# Mutating a minibinder against a fungal peptidase S59 domain

The target, from a peptidase S59 domain-containing protein of Sordariomycetes: MKVRQPIPAGEYWILPSKEDILAMNKDQRKRVTDLIIGRENVGVIRFKHPIDFTGIDLESLLGGLVILESRSATVYPDSFGLKPPPGEGFNVPASISLENSWPRKKTKGKGLSEEEAKRQVANHIERLKSVEGTRFESYNEEDGTWTFSVNHFSTYNQIIYNN

The starting 65-residue minibinder: SERIRFTYQDGDRLKDVEIIHILSLRRERDDDGRDIWVLVATVLVRDRGADEWQLQRLTLRFPAQ

A model of the two together, with the target as the first chain:
């Protein structure tokens, strides 16, 4: 069994591409559809409604308005200013995938038995299903990817149950 | 930019897939010694006929030659 190793966070990417967004006229920027923002080795946010890009540049967007960090996705961090009401700006329904959302391991000793490992994963999935403000979609046991939906944004991260 | 879409069979179900972001594309040999491409990507996937797409990370394997 391979030991899970942290992979450093990579670069942000965006669809439509940076080139495509820069080529948009004013009307197109008011209603950007199928917007997806990701960060390699971290996660992805798929915005389910059209986005109004008015007043938003790419430098302040990626890693500013939208922050993807280890097991965390934030849109409209407190440092950015006032978050618009649900349904406006980037504060729209979204699907979010966060990589490496593994259960918390015990810190010492041997690895878990097969039965203990299965129980740990099952408990983890139940915790993920109970995260407030989210609708669970899936958990991939092979790569630790947690996918869920939200109706609006706050910071979402994995809550590791420590009992 | 152009988006790649295809359909594949997952067990008894047909699924539609759209490639969103390619994480890696590498050439490997399978267990039979044949050259294959291994694509790891963030995708949107749905059962054929469903309305809602689901975000997933998939590994896809296909022949190189």

The site was mostly β-strand, with Trp13, Leu15, Ile36 and Val44 offering nonpolar surface beside Arg46, Ser95 and Ser97. Acidic residues, including Glu40, Glu99 and Asp143, lay in the strands and neighbouring loops. All structures and outcomes here came from prediction, and none was measured experimentally. The starting binder had no reliable placement on the target and served as the first working design.

## Trial 1: His21→Leu, Leu44→Thr and Trp53→Ile

These mutations, in the binder's second strand, third strand and a loop, made a poorer predicted binder. Neither version docked convincingly, so no contacts could explain the difference, and the starting sequence was retained.

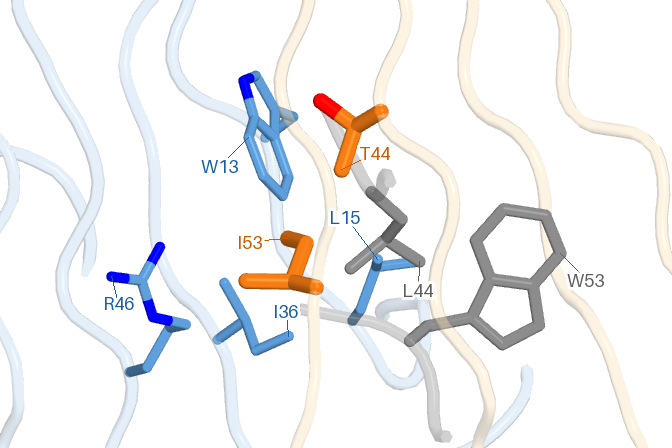
Trp53→Ile and Leu44→Thr near target Trp13, Leu15, Ile36 and Arg46, with the old binder overlaid on the new pose, old side chains gray, new ones orange and target residues blue. Each close-up shows one of several predicted models, with close polar atoms joined by dashes; a bond that most other predictions lack is treated as absent in the text.

## Trial 2: Leu23→Lys

With lysine at this second-strand position, computed binding went up sharply. The binder now took a defined position, in which Lys23 formed a salt bridge with target Glu99 and a hydrogen bond to Asn41. A positive charge probably suited this acidic patch as leucine could not. The variant became the working design.

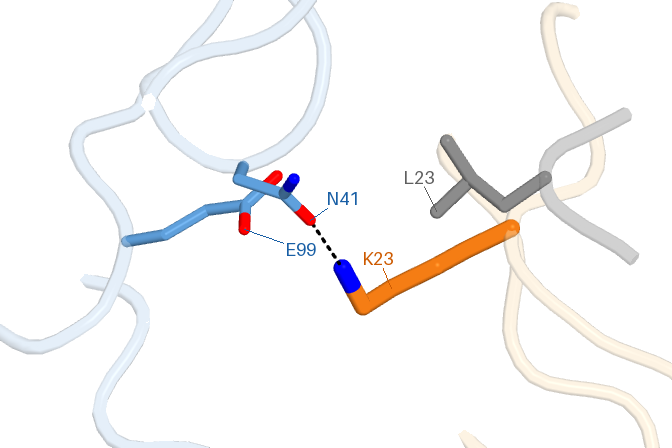
Leu23→Lys with target Asn41 and Glu99.

## Trial 3: Ile20→His, Val40→Pro and Arg61→Lys

The modelled interaction got much weaker, and the docking became uncertain. Binder Ile20 had rested against target Trp13 and Ile36, and binder Arg61 had paired with target Glu142. Binder Val40 had made no lasting contact, but proline can disrupt a strand. Any of the three could have been responsible, and none was kept.

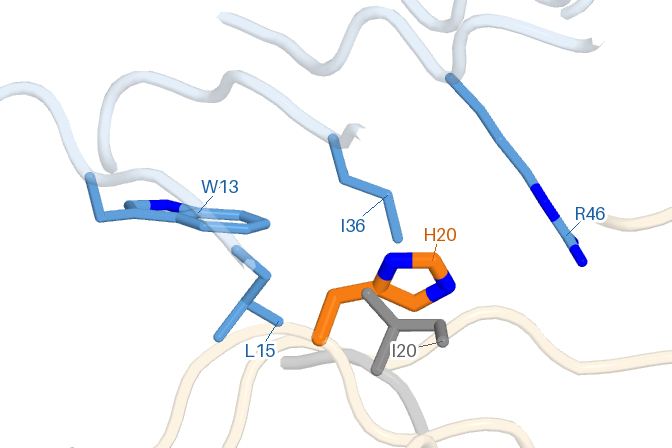
Ile20→His near target Trp13, Leu15, Ile36 and Arg46.

## Trial 4: Leu58→Ile

This fourth-strand swap left computed binding about level. Neither isomer engaged the target consistently, so Leu58 stayed.

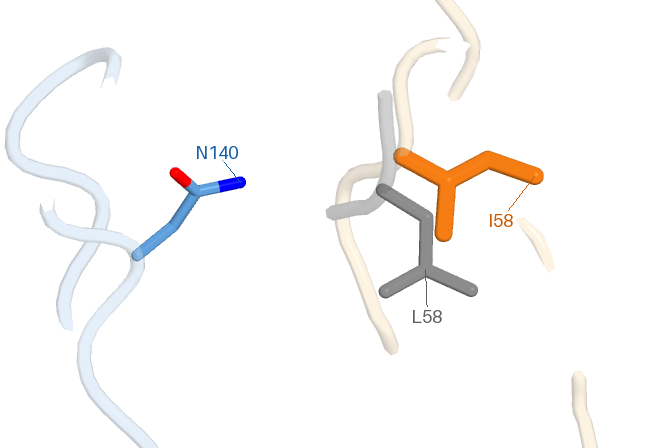
Leu58→Ile near target Asn140.

## Trial 5: Leu44→Val, Leu55→Val and Thr59→Leu

The result was a far poorer predicted binder, with no dependable placement, and it was discarded. Binder Leu44 had lain against target Arg46, Leu55 against target Val44 and Ser95, and Thr59 had hydrogen-bonded to target Glu142. Shorter side chains and a missing hydroxyl were both plausible causes, but could not be separated.

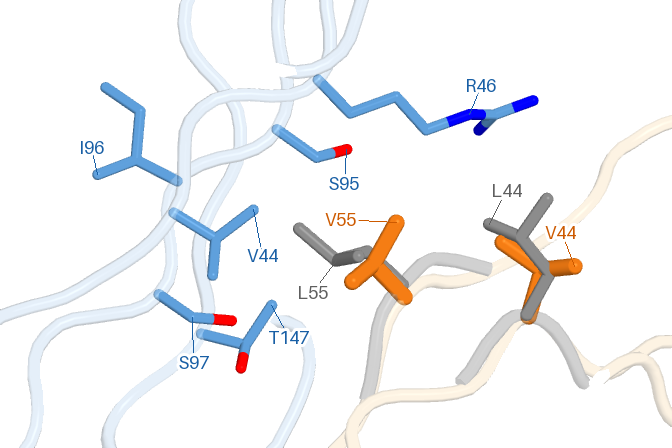
Leu55→Val and Leu44→Val, overlaid on the earlier pose, near target Val44, Arg46, Ser95 and Ser97.

## Trial 6: Leu44→Glu

Computed binding fell steeply. Glutamate might have been expected to pair with target Arg46, yet the binder lost its defined position. Leucine, which was retained, probably served as a nonpolar surface for the arginine's long side chain to lie against.

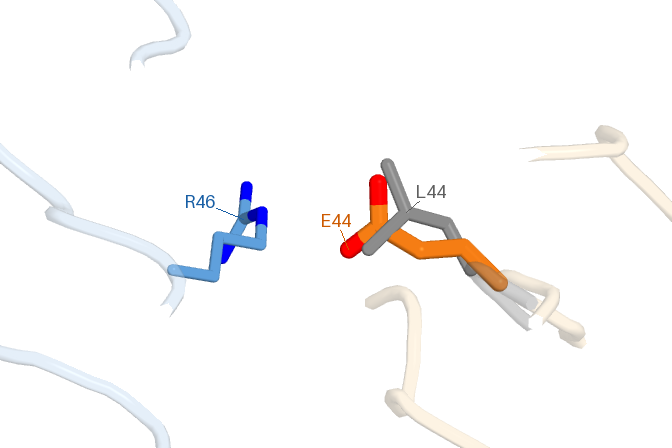
Leu44→Glu beside target Arg46.

## Trial 7: Leu58→Glu

An acid here made little difference to predicted binding and was not adopted. Like leucine, it found no steady partner, and neighbouring binder Arg57 stopped packing against target Glu99 without apparent cost.

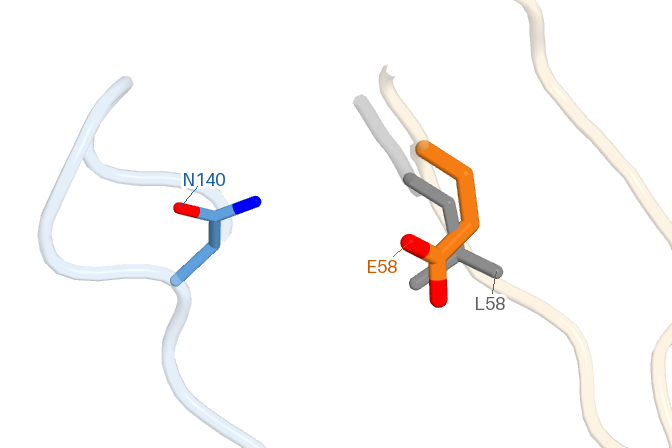
Leu58→Glu near target Asn140.

## Trial 8: Gln54→Met

The modelled interaction held about steady. Methionine, in the fourth strand, settled against target Glu137, which glutamine had only grazed. The extra contact brought no evident benefit, and Gln54 remained.

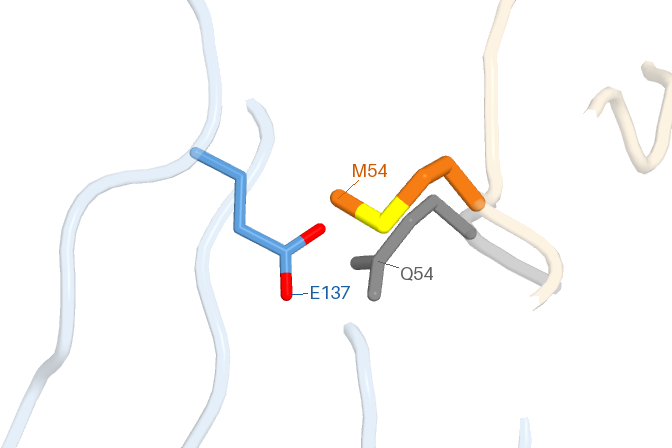
Gln54→Met beside target Glu137.

## Trial 9: His21→Ile

This mutation made a much poorer predicted binder. His21 had both packed against and hydrogen-bonded to target Trp13 and Glu40; with isoleucine, no convincing complex emerged. The flat, polar ring, which was kept, seemed to offer a combination that a branched hydrocarbon could not.

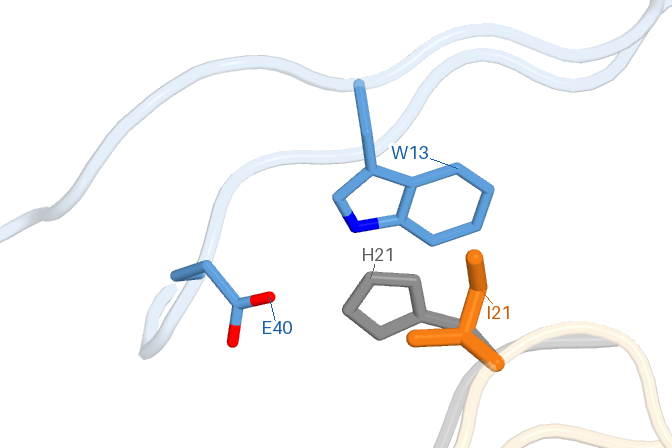
His21→Ile, overlaid on the earlier pose, with target Trp13 and Glu40.

## Trial 10: Thr42→Phe

The modelled interaction got much stronger. From the third strand, threonine had reached only target Val44, whereas phenylalanine also covered Ser97 and Glu99, suggesting that the ring filled unused space.

Binder Lys23 gained a salt bridge to target Glu40 and gave up its hydrogen bond to Asn41. Binder His21 no longer packed against Glu40, and Arg57 lost a backbone hydrogen bond involving target Asn140. Phe42 joined Lys23 in the working design.

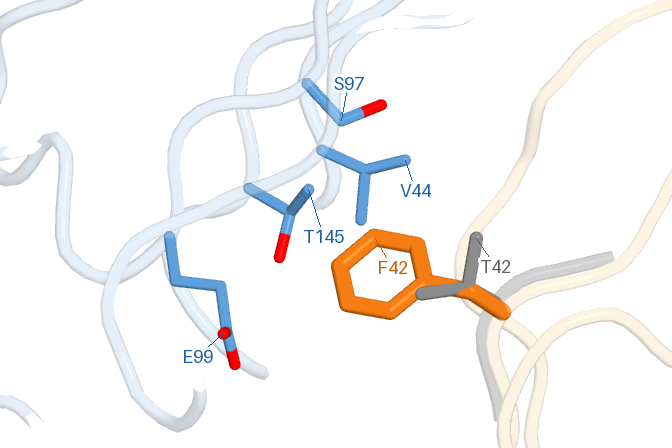
Thr42→Phe with target Val44, Ser97, Glu99 and Thr145.

## Trial 11: Glu28→Asp

Shortening this second-strand acid left computed binding essentially unchanged. Neither form made lasting contact with the target, and Glu28 stayed.

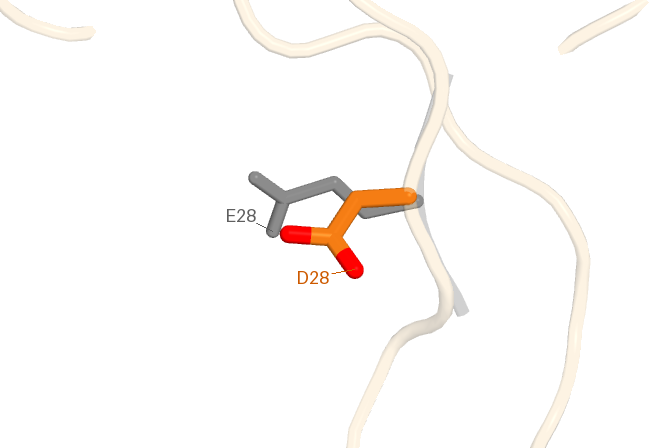
Glu28→Asp, with no target residue close enough to draw.

## Trial 12: Gln54→Phe

The variant was a comparable predicted binder and was not taken forward. The ring merely brushed target Glu137, as glutamine had, so the position looked peripheral and tolerant.

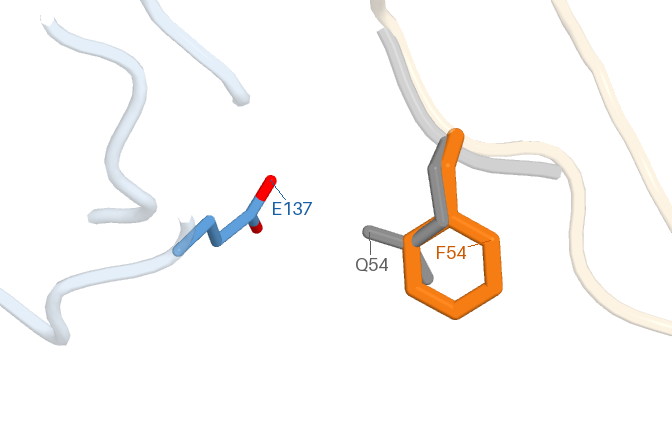
Gln54→Phe near target Glu137.

## Trial 13: Phe42→Ile

Computed binding went down a long way. Isoleucine kept the contact with target Val44 but missed Ser97 and Glu99. The backbone hydrogen bond between binder Trp53 and target Arg46 also disappeared, as did the packing of binder Arg57 against Thr145. Hydrophobicity alone appeared insufficient without the breadth of the ring, so Phe42 was retained.

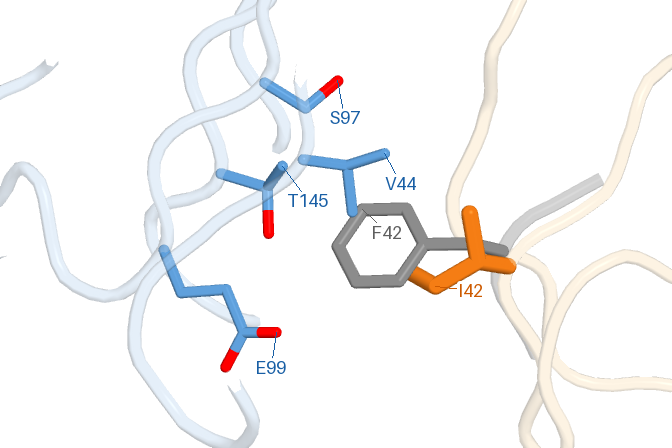
Phe42→Ile with target Val44, Ser97, Glu99 and Thr145.

## Trial 14: Leu55→Phe

A ring at this fourth-strand position made the modelled interaction much weaker. Leucine had fitted against target Val44, Ser95 and Ile96; phenylalanine met Val44 and Arg46 instead, and binder Trp53 lost its backbone hydrogen bond to Arg46. The larger side chain probably did not fit the same space, and it was rejected.

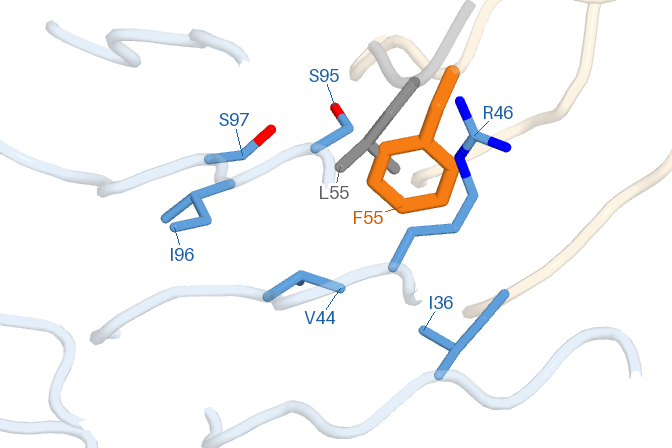
Leu55→Phe among target Val44, Arg46, Ser95 and Ile96.

## Trial 15: Ile20→Leu, Glu28→Asp and Arg46→Lys

Together these binder mutations scarcely moved computed binding, and the working design stood. Leu20 kept the contact with target Ile36 and exchanged Trp13 for Leu15, one nonpolar partner for another. Binder positions 28 and 46 had no regular target contact before or after.

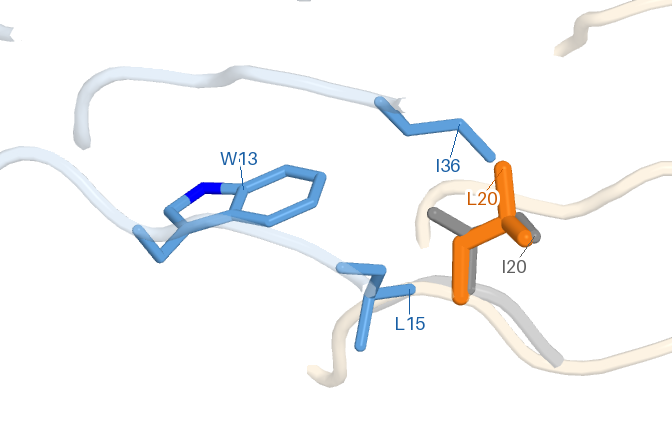
Ile20→Leu with target Trp13, Leu15 and Ile36.

## Trial 16: Arg3→Tyr, Phe42→Met and Leu44→Ile

This combination was a far poorer predicted binder and was dropped. Binder Arg3, in a loop, had hydrogen-bonded to the backbone of target Asp34, while tyrosine found no partner. Met42 reached only target Val44, and Ile44 hardly met target Arg46, whose backbone hydrogen bond with binder Trp53 was lost. The pattern at position 42 echoed trial 13, though the blame could not be apportioned.

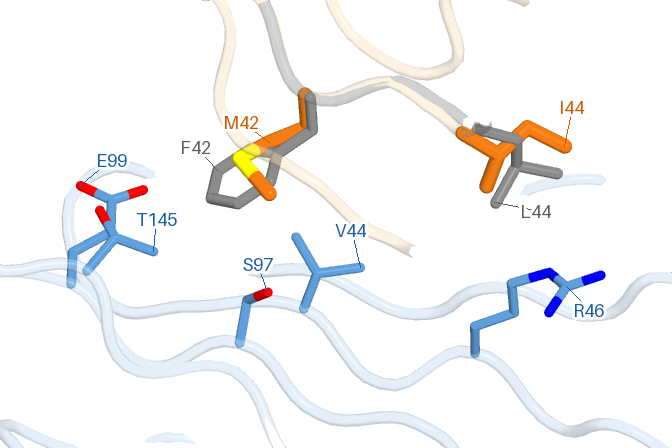
Phe42→Met and Leu44→Ile with target Val44, Arg46, Ser97 and Glu99.

## Trial 17: Gln56→Glu

The modelled interaction was much the same with this added fourth-strand charge. Neither residue held on to the target, and Gln56 was kept.

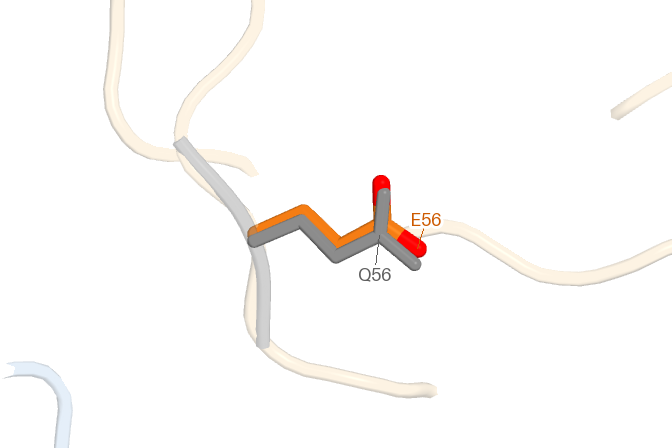
Gln56→Glu, with no target residue within drawing range.

## Trial 18: Glu2→Pro, Lys15→Leu and Ile20→Leu

Computed binding went up, and all three mutations entered the working design. Binder Leu20 again lay against target Leu15 and Ile36 in place of Trp13 and Ile36. Binder positions 2, in a loop, and 15, in the second strand, made no steady contact in either form. Since Ile20→Leu had also been part of the neutral trial 15, the contacts did not explain the gain, and no single mutation could be credited.

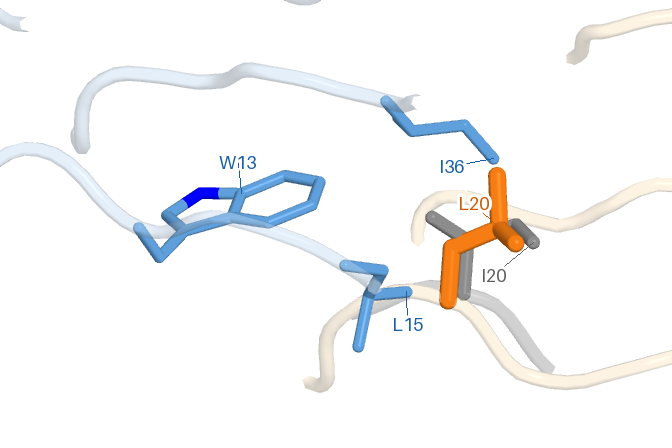
Ile20→Leu beside target Trp13, Leu15 and Ile36.

## Trial 19: Leu55→Tyr

The modelled interaction got weaker. Tyrosine kept target Val44 and Ser97, reached Gly43 and Glu99, and hydrogen-bonded to Glu99, but it left Ser95 and Ile96, and the binder shifted. Binder Leu20 traded target Ile36 for Trp13, and His21 and Phe42 came against target Glu40. Meanwhile Phe42 lost target Val44, and Lys23 lost its salt bridge to Glu99. As with phenylalanine, a ring here seemed to disturb more than it added, so Leu55 stayed.

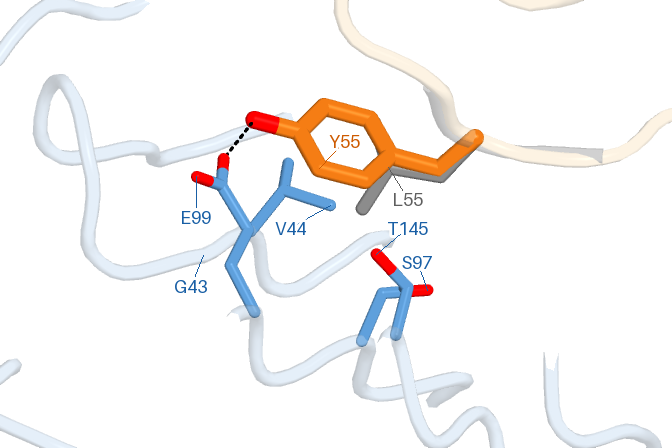
Leu55→Tyr with target Gly43, Val44, Ser97 and Glu99, the old binder overlaid on the new pose.

## The final design

The best design overall came from trial 18 and carried Glu2→Pro, Lys15→Leu, Ile20→Leu, Leu23→Lys and Thr42→Phe. It was a far better predicted binder than the start, with a confidently modelled interface.

Its sequence: SPRIRFTYQDGDRLLDVEILHIKSLRRERDDDGRDIWVLVAFVLVRDRGADEWQLQRLTLRFPAQ

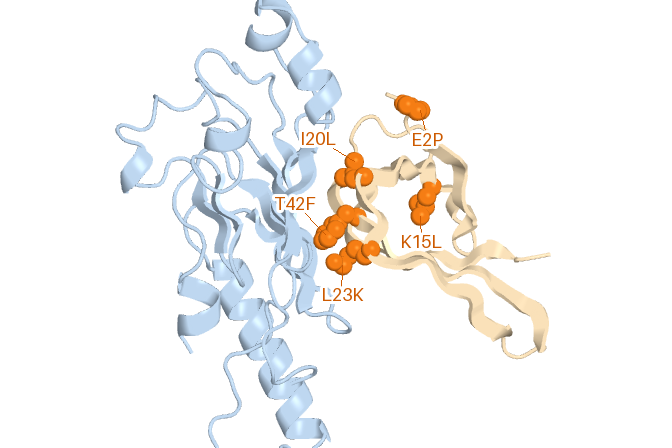
The whole final complex, target pale blue and binder pale orange, with side chains that differ from the start as orange spheres.

## What this target wants from a binder

The predictions favored a nonpolar core with polar partners around it. The core wanted a broad aromatic ring at binder position 42, across target Val44, Ser97 and Glu99, and leucine at 55, against target Val44 and Ser95 to Ser97. Leucine also suited binder position 44, against target Arg46, and either leucine or isoleucine served at 20, beside target Ile36.

Around this, the models favored lysine at 23, pairing with target Glu40 and Glu99, and histidine at 21, hydrogen-bonding to target Trp13 and Glu40. Binder Arg57 paired with target Glu99 and Asp143, and Ser1 hydrogen-bonded to target Asp20, though neither was tested by mutation. The backbone hydrogen bond between binder Trp53 and target Arg46 looked worth preserving, since it vanished in several much weaker predicted binders.

The predictions argued against smaller aliphatic residues at binder position 42, aromatic rings at 55, an acid at 44 and a purely nonpolar residue at 21 or 23. The substitutions tried at 28, 54, 56 and 58 made little difference to computed binding.